# Substitutions in a minibinder against a Caulobacter DUF2147 protein

The target is a DUF2147 domain-containing protein from Caulobacter.

Target sequence: MIAGLALVAGLASSATATSEDVKGLWRTPTDGGSLVRLAPCGDGICGRIVNSPRLRIAPDQKDVHNRDVALRGRALRDLTFMKVRSTGPGTWGDGWVYNPEDGGTYKGVMELKPDGTLRLTGCIVRPFCKTQIWRRAQAD

Starting binder sequence: DETIEELEEAIIEILRNYLSFLTDESLAQLPNLTDERQDKFVEYFKENGYPDEDVEKAERYFELLWAQ

Computed backbone of the complex, before any changes:
Amino acid sequence: MIAGLALVAGLASSATATSEDVKGLWRTPTDGGSLVRLAPCGDGICGRIVNSPRLRIAPDQKDVHNRDVALRGRALRDLTFMKVRSTGPGTWGDGWVYNPEDGGTYKGVMELKPDGTLRLTGCIVRPFCKTQIWRRAQAD
Amino acid sequence: DETIEELEEAIIEILRNYLSFLTDESLAQLPNLTDERQDKFVEYFKENGYPDEDVEKAERYFELLWAQ
């Protein structure tokens, strides 16, 4: 009779999947994986860099690959690298994602998949796109 | 004056240098971009701080494609 409460934590498949459904820590697939934090911001989601291969080696690493010379002195730690707006149940877009590895900013689209992973696609213009699958993570 | 072929090679090289994740298959679609996507491509270069020279190459390339 006590196990009933544990069942409510199941599916975040409500009619309007929201920023709360994707809040938290996620791991990217690239280069041993970066750790990012998604959180509600405004009418959508912001992403911040928590850790990355470069930050593990050099915690004070700056945004040295930014194509704008004036921005190269900014820290990578806690950099807001992404902001997207809700575009429907489990989908976000109409925003941007910045990749500090190549210094590029892309038009970003994000989808919460039924299996609980996030699909992030960044494009300059189709078909010039990259897609990543992000998985929920715990703190390093 | 650069030919269409020389401009295409230059733009592909620019894309490879800045966007190393792009595949040869996707890069081969450069001449097939729709008019709308060509405009967005040039806009992307401008908004992301590409050198003026690279923006001009992209503009000239698409202009020459239009003239064919």
């Amino acid at each position: 009779m006590i196990a009933g409460l544990a069942l409510v934590a199941g599916l975040a498949s409500s009619a309007t999947a929201t920023s709360e459904d994707v809040k938290g820590l996620w791991r990217t697939p690239t280069d041993g994986g970066s750790l990012v934090r998604l959180a509600p911001c405004g009418d959508g989601i912001c992403g911040r860099i928590v850790n990355s291969p470069r930050l593990r080696i050099a915690p004070d690493q700056k945004d040295v690959h930014n194509r704008d010379v004036a921005l190269r002195g900014r820290a990578l730690r806690d950099l807001t690298f992404m902001k997207v707006r809700s575009t429907g149940p489990g989908t976000w877009g109409d925003g941007w994602v910045y990749n500090p590895e190549d210094g590029g900013t892309y038009k970003g689209v994000m989808e919460l998949k039924p299996d609980g992973t996030l699909r992030l696609t960044g494009c300059i213009v189709r078909p010039f796109c990259k897609t990543q699958i992000w998985r929920r993570a715990q703190a390093d | 004056d650069e030919t269409i072929e020389e401009l295409e090679e230059a733009i592909i090289e620019i894309l490879r240098n800045y966007l190393s994740f792009l595949t040869d298959e996707s890069l081969a679609q450069l001449p097939n971009l729709t008019d709308e996507r060509q405009d967005k491509f040039v806009e992307y270069f401008k908004e992301n701080g590409y050198p003026d020279e690279d923006v001009e190459k992209a503009e000239r390339y698409f202009e020459l494609l239009w003239a064919q």

All structures and effects of sequence changes here are computed predictions, not measurements.

## 1. S26Q/Y44W/W66R

Problem: Can I order S26Q/Y44W/W66R without losing binding relative to the starting baseline?

Solution: Yes, predicted binding improves greatly, and this mutant becomes the baseline. In helix 2, Gln26 hydrogen-bonds to the backbone of target Pro127 and Cys129, where the shorter serine made no such bonds. In helix 3, Trp44 keeps tyrosine's contact with target Ile124, adding Tyr106 and a bond to the Thr105 backbone. Position 66 makes no lasting contact. Both new anchors plausibly help, though neither is tested alone.

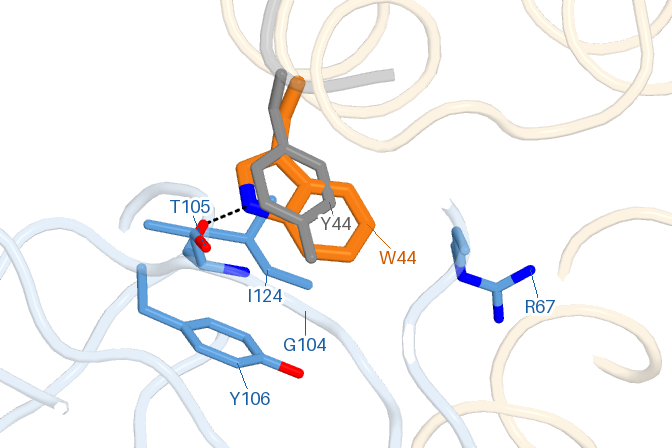
Y44W near target Thr105, Tyr106 and Ile124, with the old side chain gray, the new one orange and target residues blue. These views use one predicted model apiece and draw its polar contacts as dashes; only those that persist from model to model count as bonds in the text.

## 2. Y18F/L19F/L33E/R37Y

Problem: Does Y18F/L19F/L33E/R37Y reduce affinity?

Solution: Yes, predicted affinity falls sharply, so the baseline stays. The mutant cannot be placed reliably, leaving only the old contacts as evidence. Binder Leu33 and Arg37 lay against target Val125, and Leu19 against target Asp102 and Tyr106. A charged Glu33 beside valine, or crowding by Phe19, could be responsible.

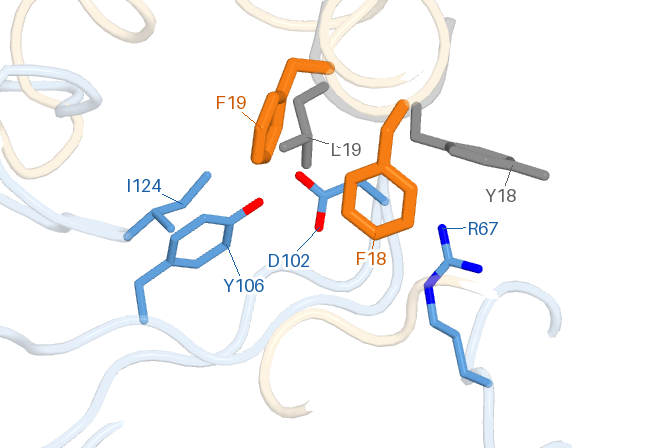
L19F and Y18F laid onto the baseline pose near target Arg67, Asp102 and Tyr106.

## 3. Y18N/F21E/W44V/N48Q

Problem: Is it true that Y18N/F21E/W44V/N48Q binds more poorly than the baseline?

Solution: Yes, much more poorly in the prediction, and it is dropped. The binder's loop residue Phe21 rested on target Tyr106, Cys129 and Lys130, whereas glutamate only grazes the lysine. Val44 retains only target Ile124. Losing these two rings probably outweighs Asn18's new hydrogen bond to target Arg67, even though Gln48 still bonds to target Thr105.

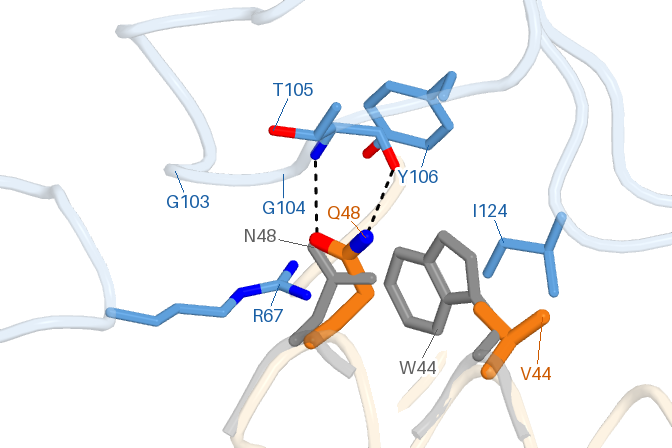
N48Q and W44V near target Thr105, Tyr106 and Ile124.

## 4. L19V

Problem: For binding, is L19V an upgrade or a downgrade?

Solution: It is a predicted upgrade and becomes the baseline. Loop residue 19 stays on target Tyr106 but trades Asp102 for Ile124. Its neighbour Ser20 now hydrogen-bonds to target Asn99 and Asp102, suggesting that the smaller valine lets the loop settle against this polar patch.

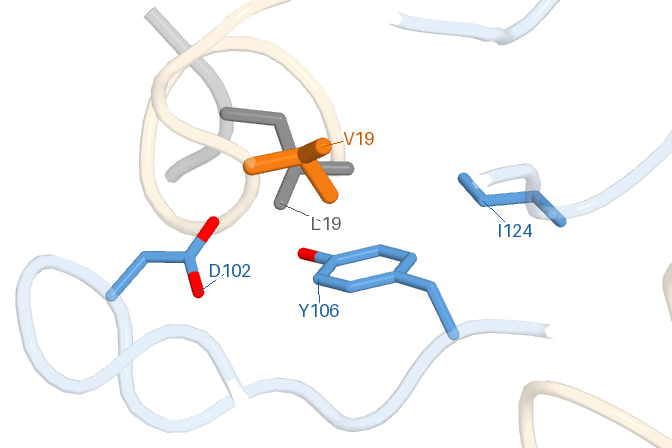
L19V near target Asp102, Tyr106 and Ile124.

## 5. Y18L/S20K/F41M

Problem: Does Y18L/S20K/F41M gain or lose affinity?

Solution: It is predicted to lose a great deal and is set aside. No dependable bound structure emerges. Lysine may be too long to reproduce Ser20's bonds to target Asn99 and Asp102, but the mutant also removes Tyr18 and the Phe41 ring that met target Ile124 and Phe128.

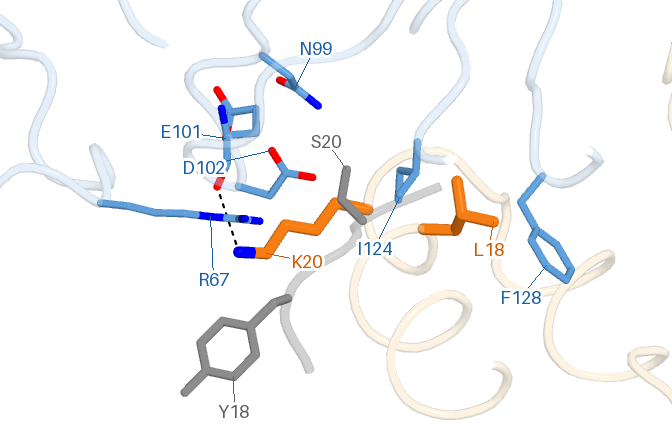
S20K and Y18L near target Arg67, Asn99 and Asp102.

## 6. F21M/L27V/R37D/W44Y

Problem: Does F21M/L27V/R37D/W44Y weaken or strengthen the binder's grip?

Solution: It greatly weakens the modelled grip, so the baseline stands. Asp37 and Tyr44 lose their predecessors' bonds to the target backbone at Arg126 and Thr105. Met21 gives up target Phe128, and the Ser20 side chain loses its hydrogen bonds. The damage may be cumulative.

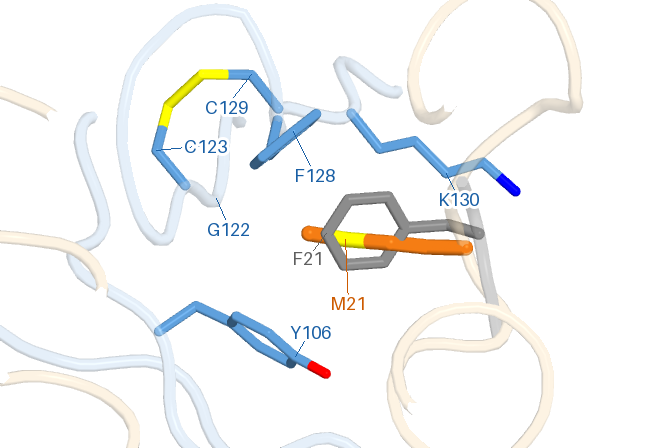
F21M near target Tyr106, Phe128, Cys129 and Lys130.

## 7. L15Y/L33G/Y50F

Problem: Can I order L15Y/L33G/Y50F without worrying about binding?

Solution: No, binding is expected to drop steeply, and the baseline is kept. The mutant's placement is uncertain. Glycine removes the Leu33 side chain that covered target Val125 and Phe128 and may loosen the binder's loop, though the other substitutions could contribute.

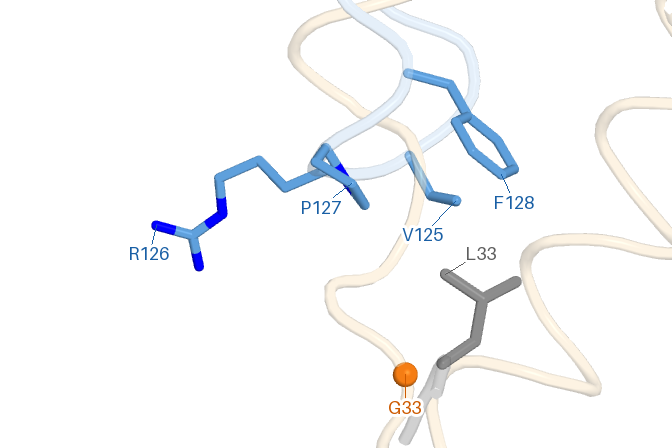
L33G laid onto the baseline pose near target Val125 and Phe128.

## 8. P31K/R37Q/K40A/Y50I

Problem: Does P31K/R37Q/K40A/Y50I reduce affinity?

Solution: No, predicted affinity increases, making this the baseline. In helix 3, Gln37 preserves arginine's contact with target Val125 and its bond to the Arg126 backbone, without placing a positive charge beside that target arginine. Reduced repulsion is a plausible but unisolated cause. Binder Lys31, Ala40 and Ile50 make little or no contact, although Tyr50 had leaned on target Arg67.

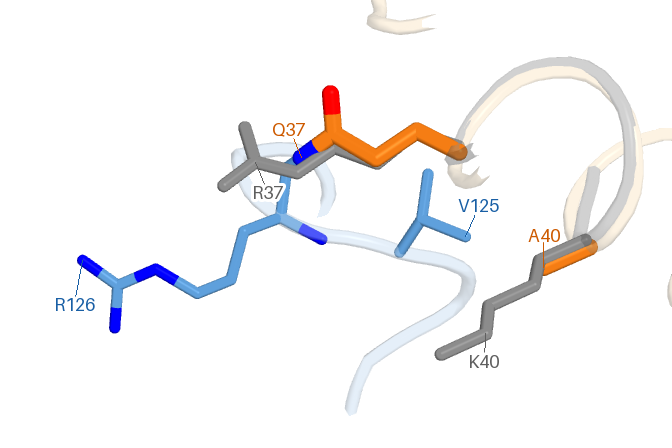
R37Q and K40A near target Val125 and Arg126.

## 9. Y18H/L30V/A40E

Problem: Would a colleague be correct to expect poorer binding from Y18H/L30V/A40E?

Solution: No, predicted binding is comparable, and the baseline stays. His18 keeps a hydrogen bond to target Arg67 through its own backbone, which does not require tyrosine. Val30 still reaches target Phe128, and Glu40 gains contact with target Val125 without evident benefit.

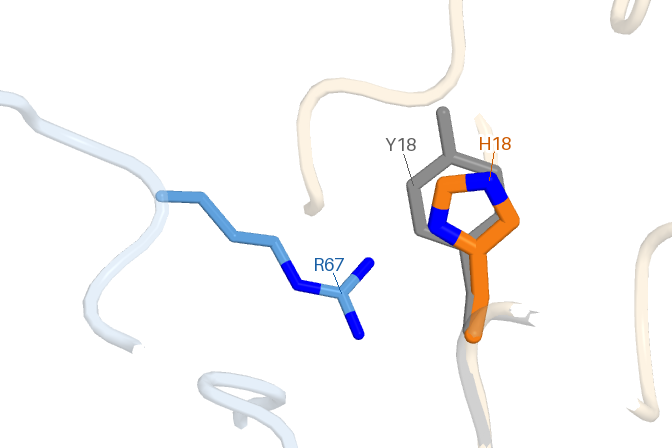
Y18H near target Arg67.

## 10. F21L/L27F/L30A/F41V

Problem: Is F21L/L27F/L30A/F41V an upgrade or a downgrade?

Solution: It is a predicted downgrade and is not kept. Leu21 touches target Asn99 and Lys130 but loses Tyr106 and Cys129. Ala30 scarcely reaches target Phe128, although Val41 still does. Thinner hydrophobic coverage is the likely cost.

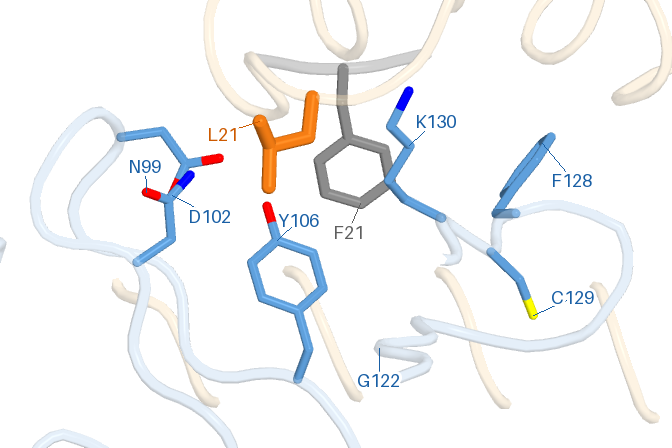
F21L near target Asn99, Tyr106, Cys129 and Lys130.

## 11. N17K/S20H/L30V

Problem: Is affinity gained or lost with N17K/S20H/L30V?

Solution: Computed affinity is lost, so the baseline holds. His20 keeps the backbone bond to target Asp102 but lacks serine's side-chain bonds to target Asn99 and Asp102. Binder position 17 has no lasting contact and L30V was tolerated in mutant 9, making S20H the likeliest cause.

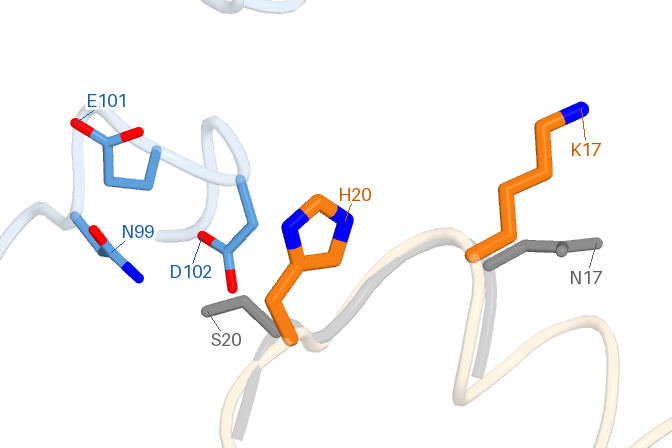
S20H and N17K with target Asn99, Glu101 and Asp102.

## 12. Q37M

Problem: Does Q37M loosen or tighten the grip on the target?

Solution: Neither: the predicted grip is essentially unchanged, and Gln37 stays. Methionine still lies against target Val125 but cannot make glutamine's bond to the target's Arg126 backbone. That bond appears dispensable when an uncharged side chain maintains the packing.

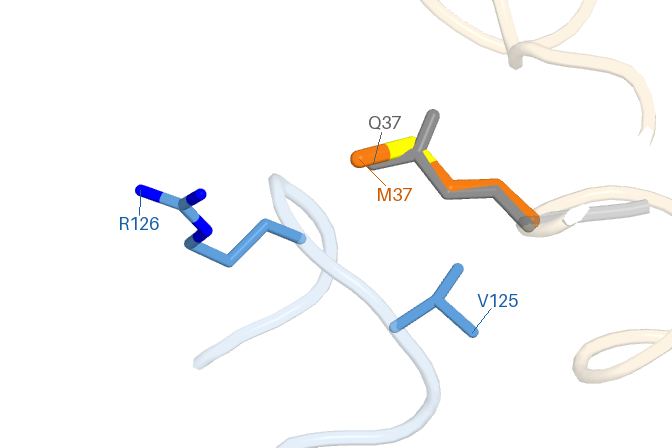
Q37M near target Val125 and Arg126.

## 13. L27F/L30D/Q37S/F41A

Problem: Can I make L27F/L30D/Q37S/F41A without sacrificing binding?

Solution: No, predicted binding drops heavily, and the mutant is discarded. Its bound arrangement is unresolved. Binder Leu30 and Phe41 both pressed against target Phe128, so a carboxylate and a methyl group would probably leave that ring poorly covered.

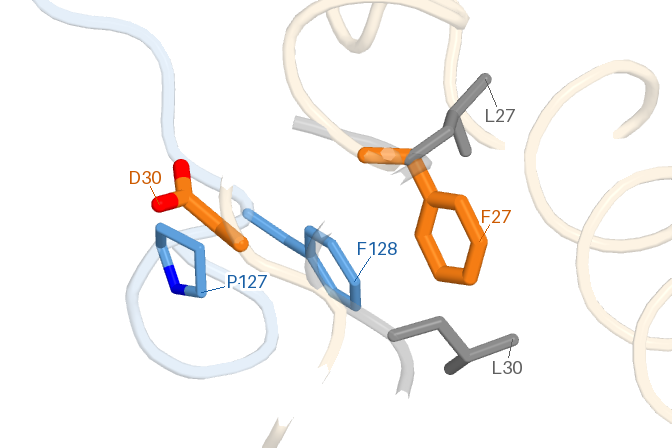
L30D and L27F laid onto the baseline pose near target Pro127 and Phe128.

## 14. L15Y/Q26S/F41S

Problem: Is it true that L15Y/Q26S/F41S binds less well than the baseline?

Solution: Yes, modelled binding is weaker, and the baseline remains. Ser26 loses the bonds to the target backbone at Pro127 and Cys129, and neither new serine sits firmly on target Phe128. In helix 1, Tyr15 gains contact with target Ile124 and Phe128, apparently too little to compensate.

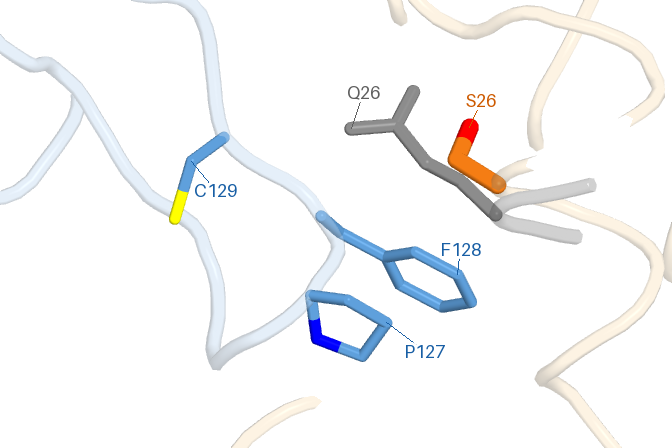
Q26S near target Pro127, Phe128 and Cys129.

## 15. Q26W

Problem: For binding, is Q26W a step up or a step down?

Solution: It is a large predicted step down, so Gln26 stays. Tryptophan touches target Cys129 but forfeits glutamine's backbone bonds and its contact with target Phe128. This single substitution suggests that the site favors a slender amide, which can both donate and accept hydrogen bonds, over bulk.

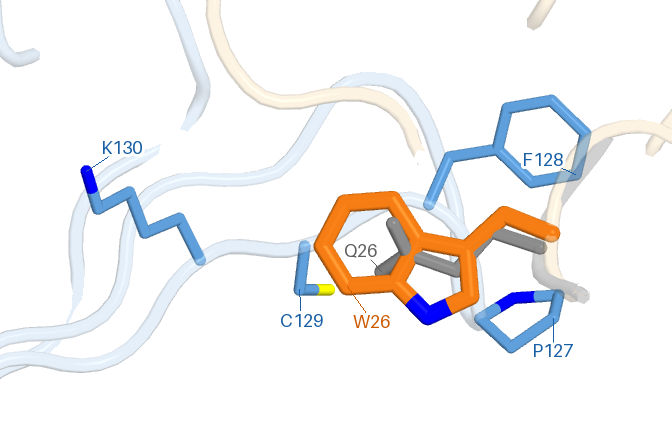
Q26W near target Pro127, Phe128 and Cys129.

## 16. Y18T/V19A/L22K/L27P

Problem: Does Y18T/V19A/L22K/L27P gain or lose affinity?

Solution: It loses much of its predicted affinity and is dropped. Thr18, Ala19 and Lys22 let go of target Arg67, Tyr106 and Phe128, respectively. Proline may also distort helix 2, where neighbouring Gln26 loses its bond to target Pro127.

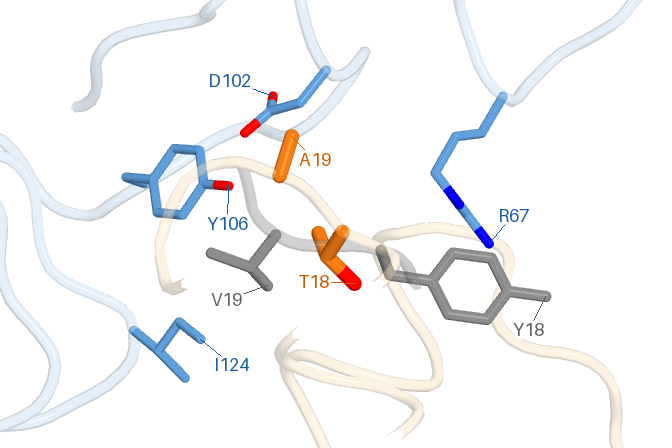
V19A and Y18T near target Arg67, Asp102 and Tyr106.

## 17. E9Q/Y18H/L30V/F41L

Problem: Does E9Q/Y18H/L30V/F41L weaken or strengthen the grip?

Solution: Neither: the computed grip is about the same, and the baseline stays. His18 holds target Arg67 as tyrosine did, and Gln9 makes no lasting contact. Val30 eases away from target Phe128, but Leu41 meets both that ring and target Ile124, suggesting that position 41 need not be aromatic.

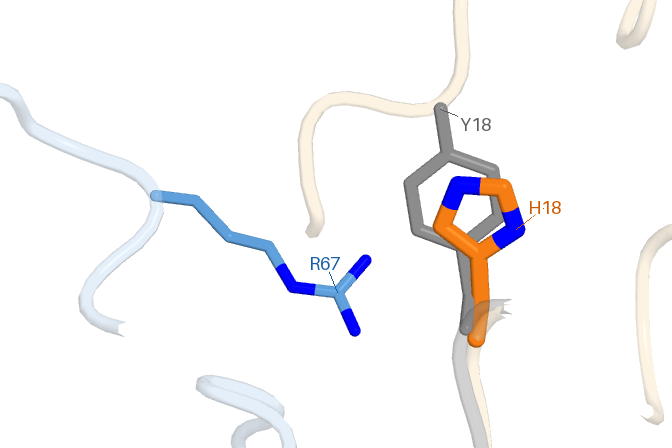
Y18H beside target Arg67.

## 18. V19H/L27F/L30W/N48T

Problem: Would V19H/L27F/L30W/N48T loosen or tighten the binder's hold?

Solution: The predicted hold loosens greatly, and the mutant is not kept. No trustworthy complex is available to explain why. His19 and Trp30 might crowd target Tyr106 and Phe128, while threonine may fall short of the target Thr105 backbone that Asn48 reached.

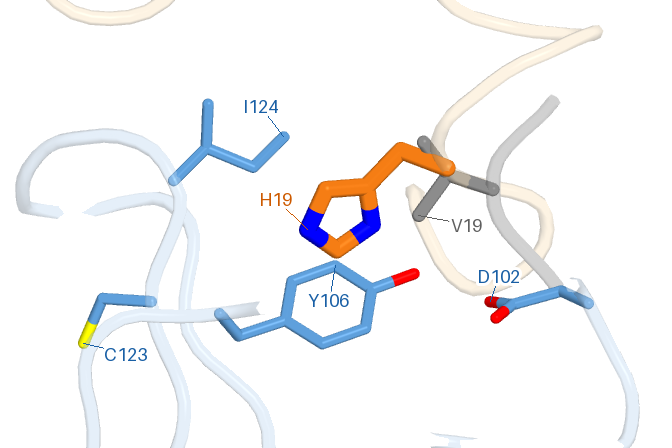
V19H near target Asp102, Tyr106 and Ile124.

## What this target wants

The best design overall is mutant 8, which carries L19V/S26Q/P31K/R37Q/K40A/Y44W/Y50I/W66R. Its complex is confidently modelled, and its predicted binding is far better than that of the starting binder.

Final sequence: DETIEELEEAIIEILRNYVSFLTDEQLAQLKNLTDEQQDAFVEWFKENGIPDEDVEKAERYFELLRAQ

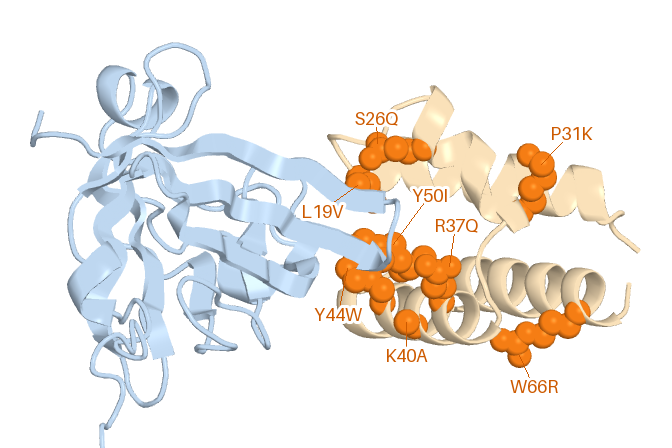
The final complex, with the target pale blue, the binder pale orange and side chains that differ from the start as orange spheres.

The predictions favor hydrogen bonds to the target's backbone, from binder Gln26 to target Pro127 and Cys129, and from binder Trp44 and Asn48 to target Thr105. In the loop after helix 1, they favor a compact Val19, a small polar Ser20 facing target Asn99 and Asp102, and an aromatic Phe21 against target Tyr106.

They also favor hydrophobic cover for target Phe128, supplied by binder Leu22, Leu30, Leu33 and Phe41, with valine tolerated at 30 and leucine at 41. Binder position 37 suits uncharged glutamine or methionine beside target Val125 and Arg126, and position 18 accepts tyrosine or histidine.

The clearest thing to avoid is tryptophan at binder position 26. Mutants with several substitutions argue, less directly, against serine at 26, large residues at 20, replacing Phe21 or Trp44, and charged or very small side chains around target Phe128.